A tryptophan near the N-terminus, with leucines and charged side chains around it, marked the binding site on the target, a penicillinase repressor from Halobacteria. The binder was a helical minibinder of 74 residues. All structures and binding effects described here were computed, and none was tested by experiment.

Target sequence: MTMRDQIWNAALEQLVAKGKFKAAEVMDELDLSERQRQTVRRTLRQLEEQGWLSRESKQSGIWRLGKKGRMLLNVSEDTIDESRE

Starting binder sequence: SKKEKKKFEKLIKTLKKLLKKLKKKPHYNKDELEDIKMFLRLAERIAEKNPDVDPEILEEIKKYIKKIEKILEQ

Predicted structure:
């Protein structure tokens, strides 16, 4: 499992549970060191460029599910946070 | 609920269409396969959180993830 796969899985855990995350929460879940921080940030930006993640703003550092993921959930009509009855 | 089951069935139907398209190509685009894997992981997490999801649907999602991972490792 690649570092990108691990980061996506950790992000999904946060997105499904809370609808949003910060990079530090992904690092904590994966038990990553500060030396890997730039790798995580680069990976999150790549996922944003590909449409899997989006940011509320660059300054806040808050990540959410991107348009590509939301469009796939539109087959089910709602976001993960609204999947309840 | 019935609504959630139908939503997941539509998701599986979409996944099956994508896999049929990929099987028709003799040469897989690795970027496309990575995107499909990203999508399947999202679907897996949603299915795991919804207790009304048919367990066969969750197993089918996991099966396709394994198939894609094997292709990517060739």
């Amino acid at each position: 499992m690649t570092m990108r796969d691990q980061i996506w899985n950790a992000a999904l855990e946060q997105l499904v549970a809370k609808g949003k995350f910060k990079a530090a929460e992904v690092m904590d879940e994966l038990d990553l060191s500060e030396r890997q921080r730039q790798t995580v940030r680069r990976t999150l930006r790549q996922l944003e460029e590909q449409g899997w993640l989006s940011r509320e703003s660059k300054q806040s550092g808050i990540w959410r599910l991107g348009k590509k993921g939301r469009m796939l959930l539109n087959v089910s009509e709602d976001t993960i946070d609204e999947s309840r009855e | 609920s019935k609504k959630e089951k139908k939503k997941f069935e539509k998701l599986i139907k979409t996944l099956k269409k994508l896999l049929k398209k990929l099987k028709k190509k003799p040469h897989y685009n690795k970027d496309e396969l990575e995107d499909i894997k990203m999508f399947l992981r999202l679907a897996e997490r949603i299915a795991e959180k919804n207790p009304d999801v048919d367990p066969e649907i969750l197993e089918e999602i996991k099966k396709y993830i394994k198939k894609i991972e094997k292709i990517l490792e060739q």

Each variant was made by substituting binder residues in the running best, which at first was the starting design.

The first variant combined M38W, F39L and K49W in the binder's second helix. M38 had rested against target R4, W8, L47 and W52, with a backbone hydrogen bond to W8, while F39 had touched target L72 and K49 target V16. With these substitutions, the complex was predicted to form less readily. No reliable binding geometry emerged. A rigid tryptophan may have fitted poorly where the flexible methionine lay, but its effect could not be separated from the other two.

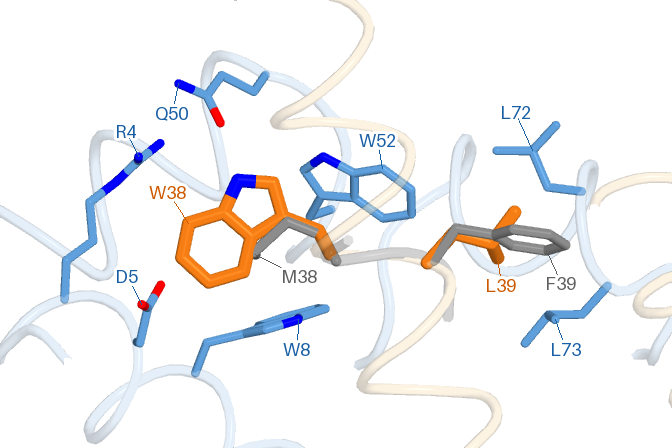
M38W and F39L near target W8, W52 and L72, with old side chains in gray, new ones in orange and target residues in blue. Only one of the repeated predictions is pictured each time, with dashes for its possible hydrogen bonds; some don't hold up in repeat predictions, and the text doesn't count them.

L33I changed a second-helix leucine that had no consistent contact with the target. Judged against the running best, it conferred diminished binding in the model. The isoleucine also stayed off the target, but binder K37 lost its salt bridge to target D5, while binder L42 gained contact with target L73. A beta-branched side chain may have disturbed the helix enough to affect these neighbors.

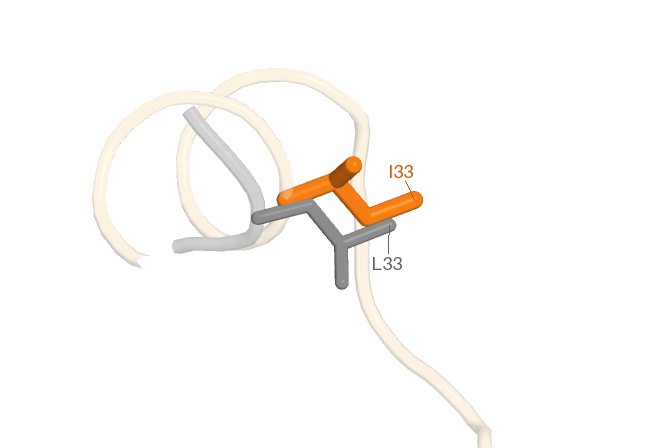
L33I in the binder, with no target residue near enough to be drawn.

R45V replaced a second-helix arginine that lay against target L12 and formed a salt bridge with target E13. Against the running best, this variant roughly tied on predicted affinity and was not kept. The valine touched target L12, E13 and V16, so added nonpolar contact may have made up for the missing charge pair.

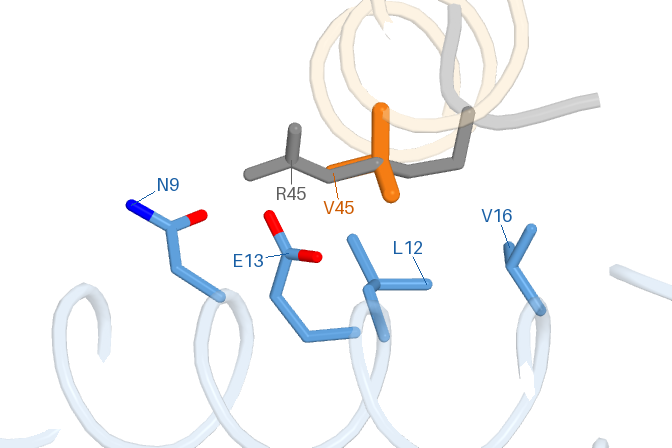
R45V beside target N9, L12, E13 and V16.

K7P, L42I and I46V came together. K7, in the first helix, had touched target S76. In the second helix, L42 had met target L12, L65 and G69, and I46 target L73. Per the model, the set probably impaired recognition of the target severely. The binder could not be placed with confidence. Proline may have disrupted the first helix, or the reshaped aliphatic side chains may have matched the target's leucines poorly.

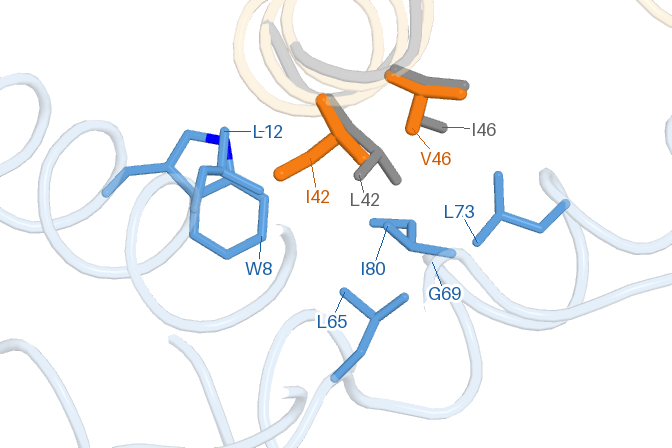
L42I and I46V, laid onto the earlier design's pose, near target L12, L65, G69 and L73.

R45T, E48R and K49M altered the end of the second helix. R45 had contacted target L12 and E13, E48 had no regular partner, and K49 had leaned on target V16. Predicted binding went up, and this variant became the running best. T45 touched target L12, E13 and V16, R48 formed a salt bridge with target E13, and M49 lay across target E13 and V16. The binder also shifted, bringing its I46 onto target V16 and its K10 onto target E77 and I80. Plausibly the trio covered more nonpolar surface while moving the charge pair one helical turn along, though no single substitution could be credited.

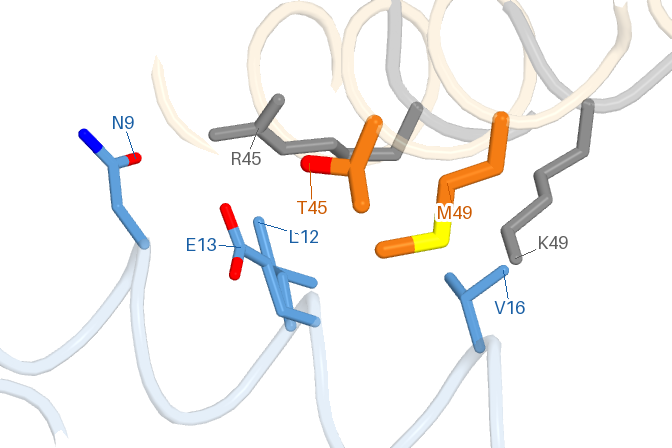
R45T and K49M with target N9, L12, E13 and V16.

E34D shortened a second-helix glutamate that formed a salt bridge with target R4. The substitution was expected to leave the binder better able to bind the target, and it was carried forward. The aspartate kept the same bridge, while binder K37 moved near the like-charged target R4 and binder K10 left target E77. These contacts did not explain the gain, although a shorter side chain may have given up less freedom in making the bridge.

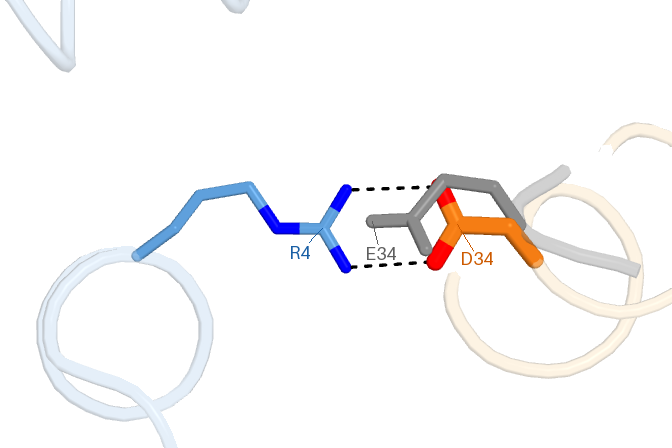
E34D next to target R4.

K17R, K37L and R41H followed. K17, in the first helix, had no lasting target contact. K37 had paired with target D5 while sitting near target R4, and R41 had rested on target W8 and N9. With these substitutions, the modeled complex formed less readily. R17 remained uninvolved, L37 only grazed target R4 and D5, and H41 kept the arginine's contacts and added a hydrogen bond to target N9. Losing the salt bridge may have cost more than that bond returned.

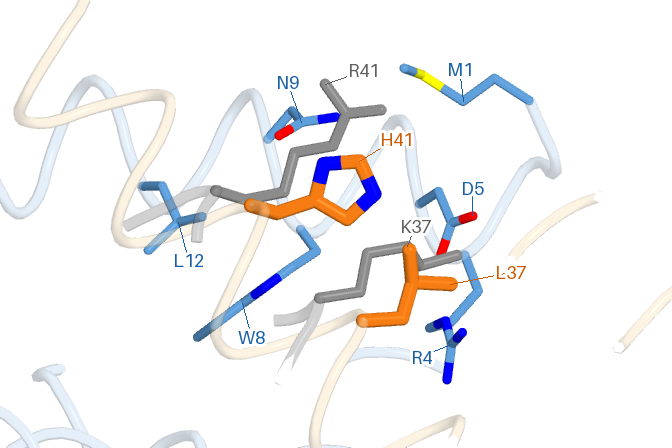
R41H and K37L facing target R4, D5, W8 and N9.

D35W and L42S changed two second-helix positions. D35 had lain against target W52 and formed a salt bridge with target K68, while L42 had touched target L12, L65 and L73. Judged against the running best, the pair conferred greatly diminished predicted binding. The model gave no dependable arrangement of the complex. Removing either the charge pair or the leucine's nonpolar bulk could have been responsible.

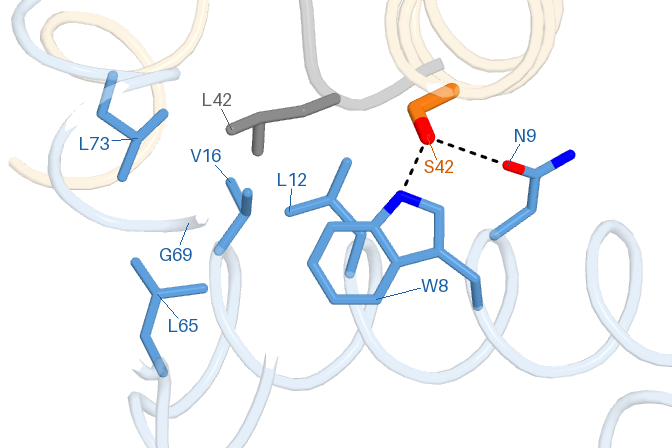
L42S among target L12, L65, G69 and L73.

D35L, L42V and R48L replaced the same aspartate and leucine, along with the arginine that paired with target E13. Against the running best, this variant lost heavily on computed affinity. Its position on the target was again uncertain. The leucines could not replace the salt bridges to target K68 and E13, and valine had less reach than the original L42, so several losses may have added up.

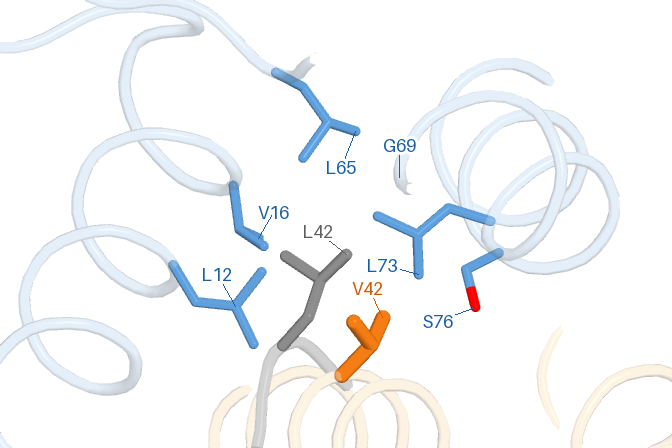
L42V near target L12, V16, L65 and L73.

R41F and N50E replaced the arginine lying on target W8 and N9 and a loop asparagine with no stable target contact. Per the model, they probably enhanced recognition of the target, and both entered the running best. F41 kept target W8 and N9 and also reached target M1 and D5, whereas E50 found no partner. An aromatic ring beside the target's tryptophan seemed the likelier source of the gain, but neither substitution was tried alone.

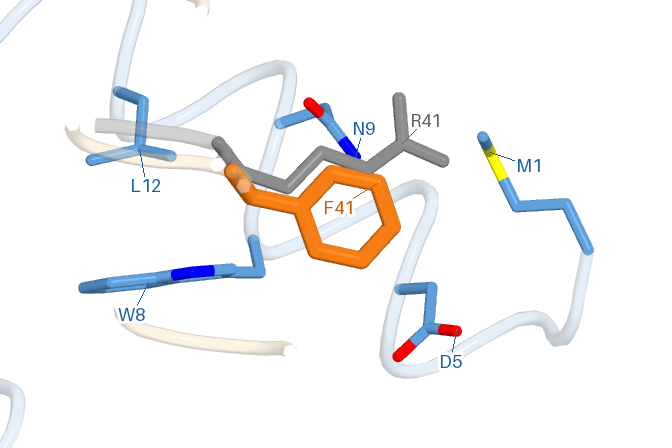
R41F with target M1, D5, W8 and N9.

K7R, L11I and F39W involved two first-helix residues with no persistent target contact in the running best, plus the phenylalanine on target L72. Predicted binding went down sharply. R7 and I11 only brushed target T79 and L73, respectively, and W39 touched target L72 and L73. Elsewhere, binder F41 lost target N9 and binder I46 lost target V16. The larger ring may have pushed the second helix out of position, although the first-helix substitutions could also have contributed.

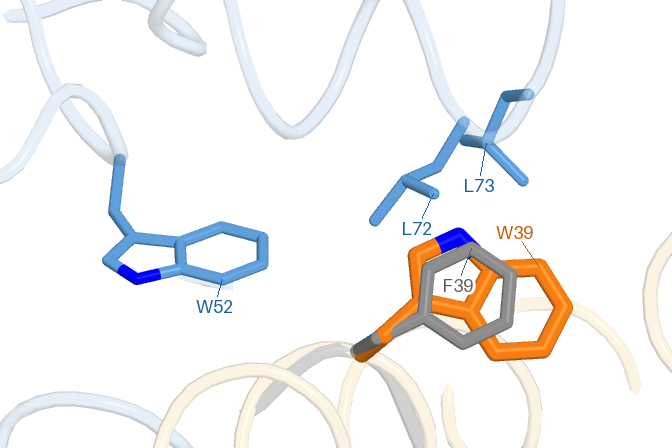
F39W beside target W52, L72 and L73.

D34W, M38H and F41I were made together. D34 had paired with target R4, M38 had nestled against target R4, W8 and W52, and F41 had covered target M1, D5, W8 and N9. The variant was predicted to leave the binder far less able to bind the target. No trustworthy pose was found. The likely difficulty was that it removed a salt bridge while also changing both side chains that met target W8.

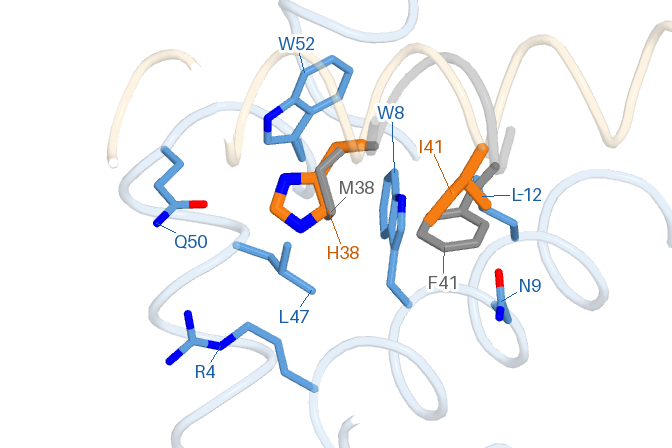
M38H and F41I near target R4, W8, N9 and W52.

K17R was then tried alone, at a lysine that had no regular contact with the target. With this substitution, the complex was predicted to form about as readily, and the running best stood. The arginine merely skimmed target T79. This suggested that the earlier loss with K17R, K37L and R41H had come from the second-helix substitutions.

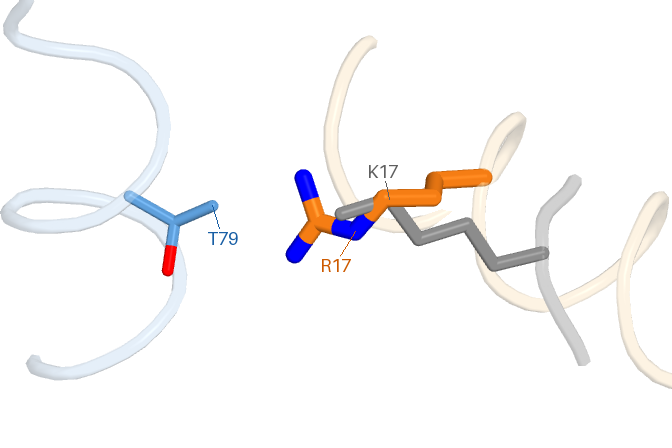
K17R and target T79.

K10R and K13R exchanged two first-helix lysines, neither of which held a steady target contact in the running best. They conferred essentially no change in modeled binding and were not adopted. R10 made glancing contact with target N74, S76 and I80, and R13 stayed clear. Keeping the same charge at the edge of the interface presumably altered little.

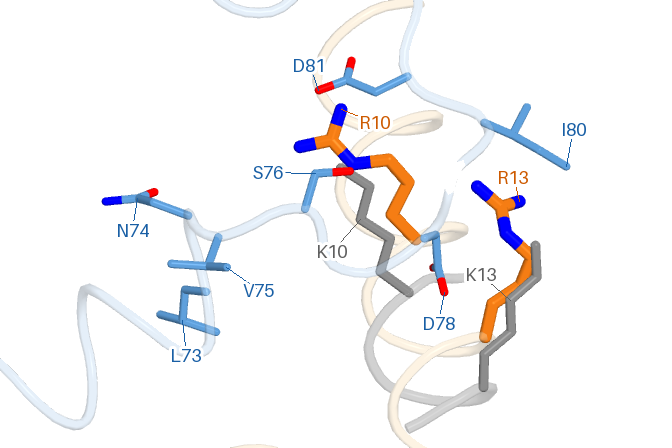
K10R and K13R with target N74, S76 and I80.

K7L put a nonpolar side chain in place of a first-helix lysine that no longer sat against the target. Against the running best, the variant about tied on predicted affinity, and the lysine was retained. The leucine did not engage the target either, so it probably had no surface there to bury.

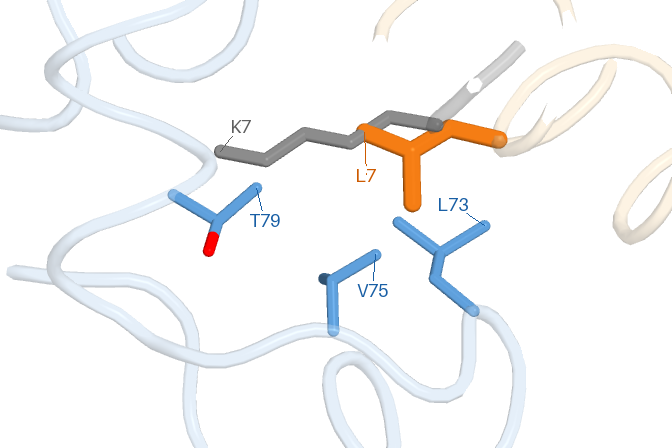
K7L with target L73, V75 and T79.

D34E and F41D restored the glutamate opposite target R4 and replaced the ring that spanned target M1, D5, W8 and N9. Per the model, the pair probably impaired recognition of the target. E34 scarcely reached target R4, and D41 retained only target W8. A small acid near target D5 likely suited this surface poorly, and the earlier result with E34D suggested that reversing it cost something too.

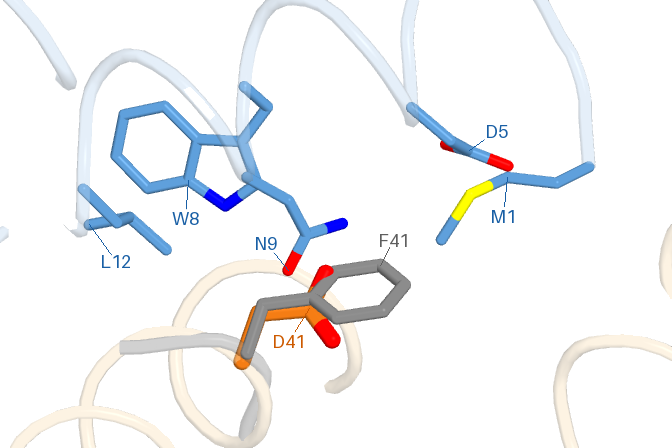
F41D facing target M1, D5, W8 and N9.

F39G, F41S and L42W changed the middle of the second helix. F39 had touched target L72, F41 the patch around target W8, and L42 target L12. Computed binding went down steeply. G39 and S41 made only faint contacts, although W42 reached target L12, L65, G69 and L73. The tryptophan's wider reach apparently did not offset the removal of two phenylalanines, and glycine may also have loosened the helix.

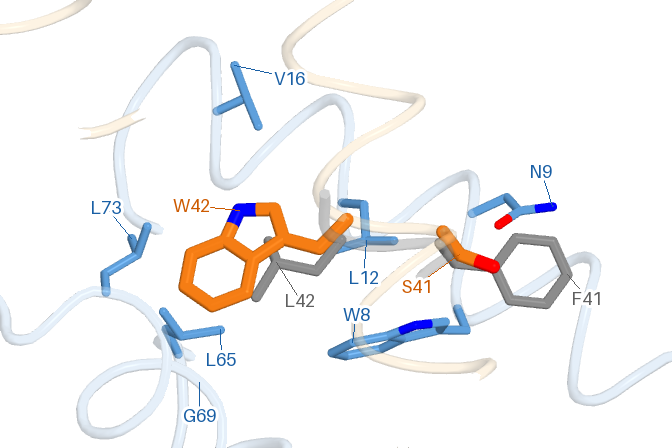
L42W and F41S among target W8, N9, L12, L65, G69 and L73.

The overall best design carried E34D, R41F, R45T, E48R, K49M and N50E. It was predicted to bind far better than the starting design, and its interface was modeled with confidence.

Final binder sequence: SKKEKKKFEKLIKTLKKLLKKLKKKPHYNKDELDDIKMFLFLAETIARMEPDVDPEILEEIKKYIKKIEKILEQ

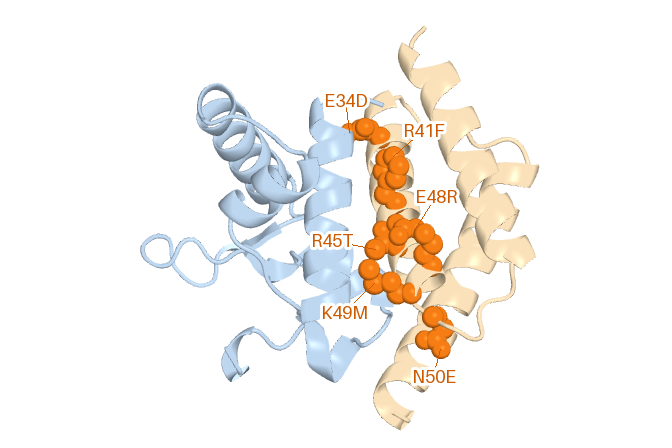
The whole final complex, with the target in pale blue, the binder in pale orange and side chains that differ from the start as orange spheres.

The predictions favored a binder whose second helix presented a nonpolar stripe with matching charges at its ends. At the center, they favored a flexible methionine at binder position 38 against target W8 and W52, and a phenylalanine at 41 beside target W8. Binder F39, L42 and I46 supplied nonpolar cover for target L72, L12, V16 and L73, extended by a compact threonine at 45 and a methionine at 49. The favored binder charges were acids at 34 and 35 for target R4 and K68, with aspartate preferred at 34, and bases at 37 and 48 for target D5 and E13.

The predictions disfavored variants that dropped these salt bridges without compensation, put small polar residues at binder positions 41 or 42, introduced tryptophan along the stripe, or placed proline or glycine in a helix, though that evidence came largely from combined substitutions. Changes confined to the first-helix lysines made little difference, whereas L33I lowered predicted binding from a position outside the interface.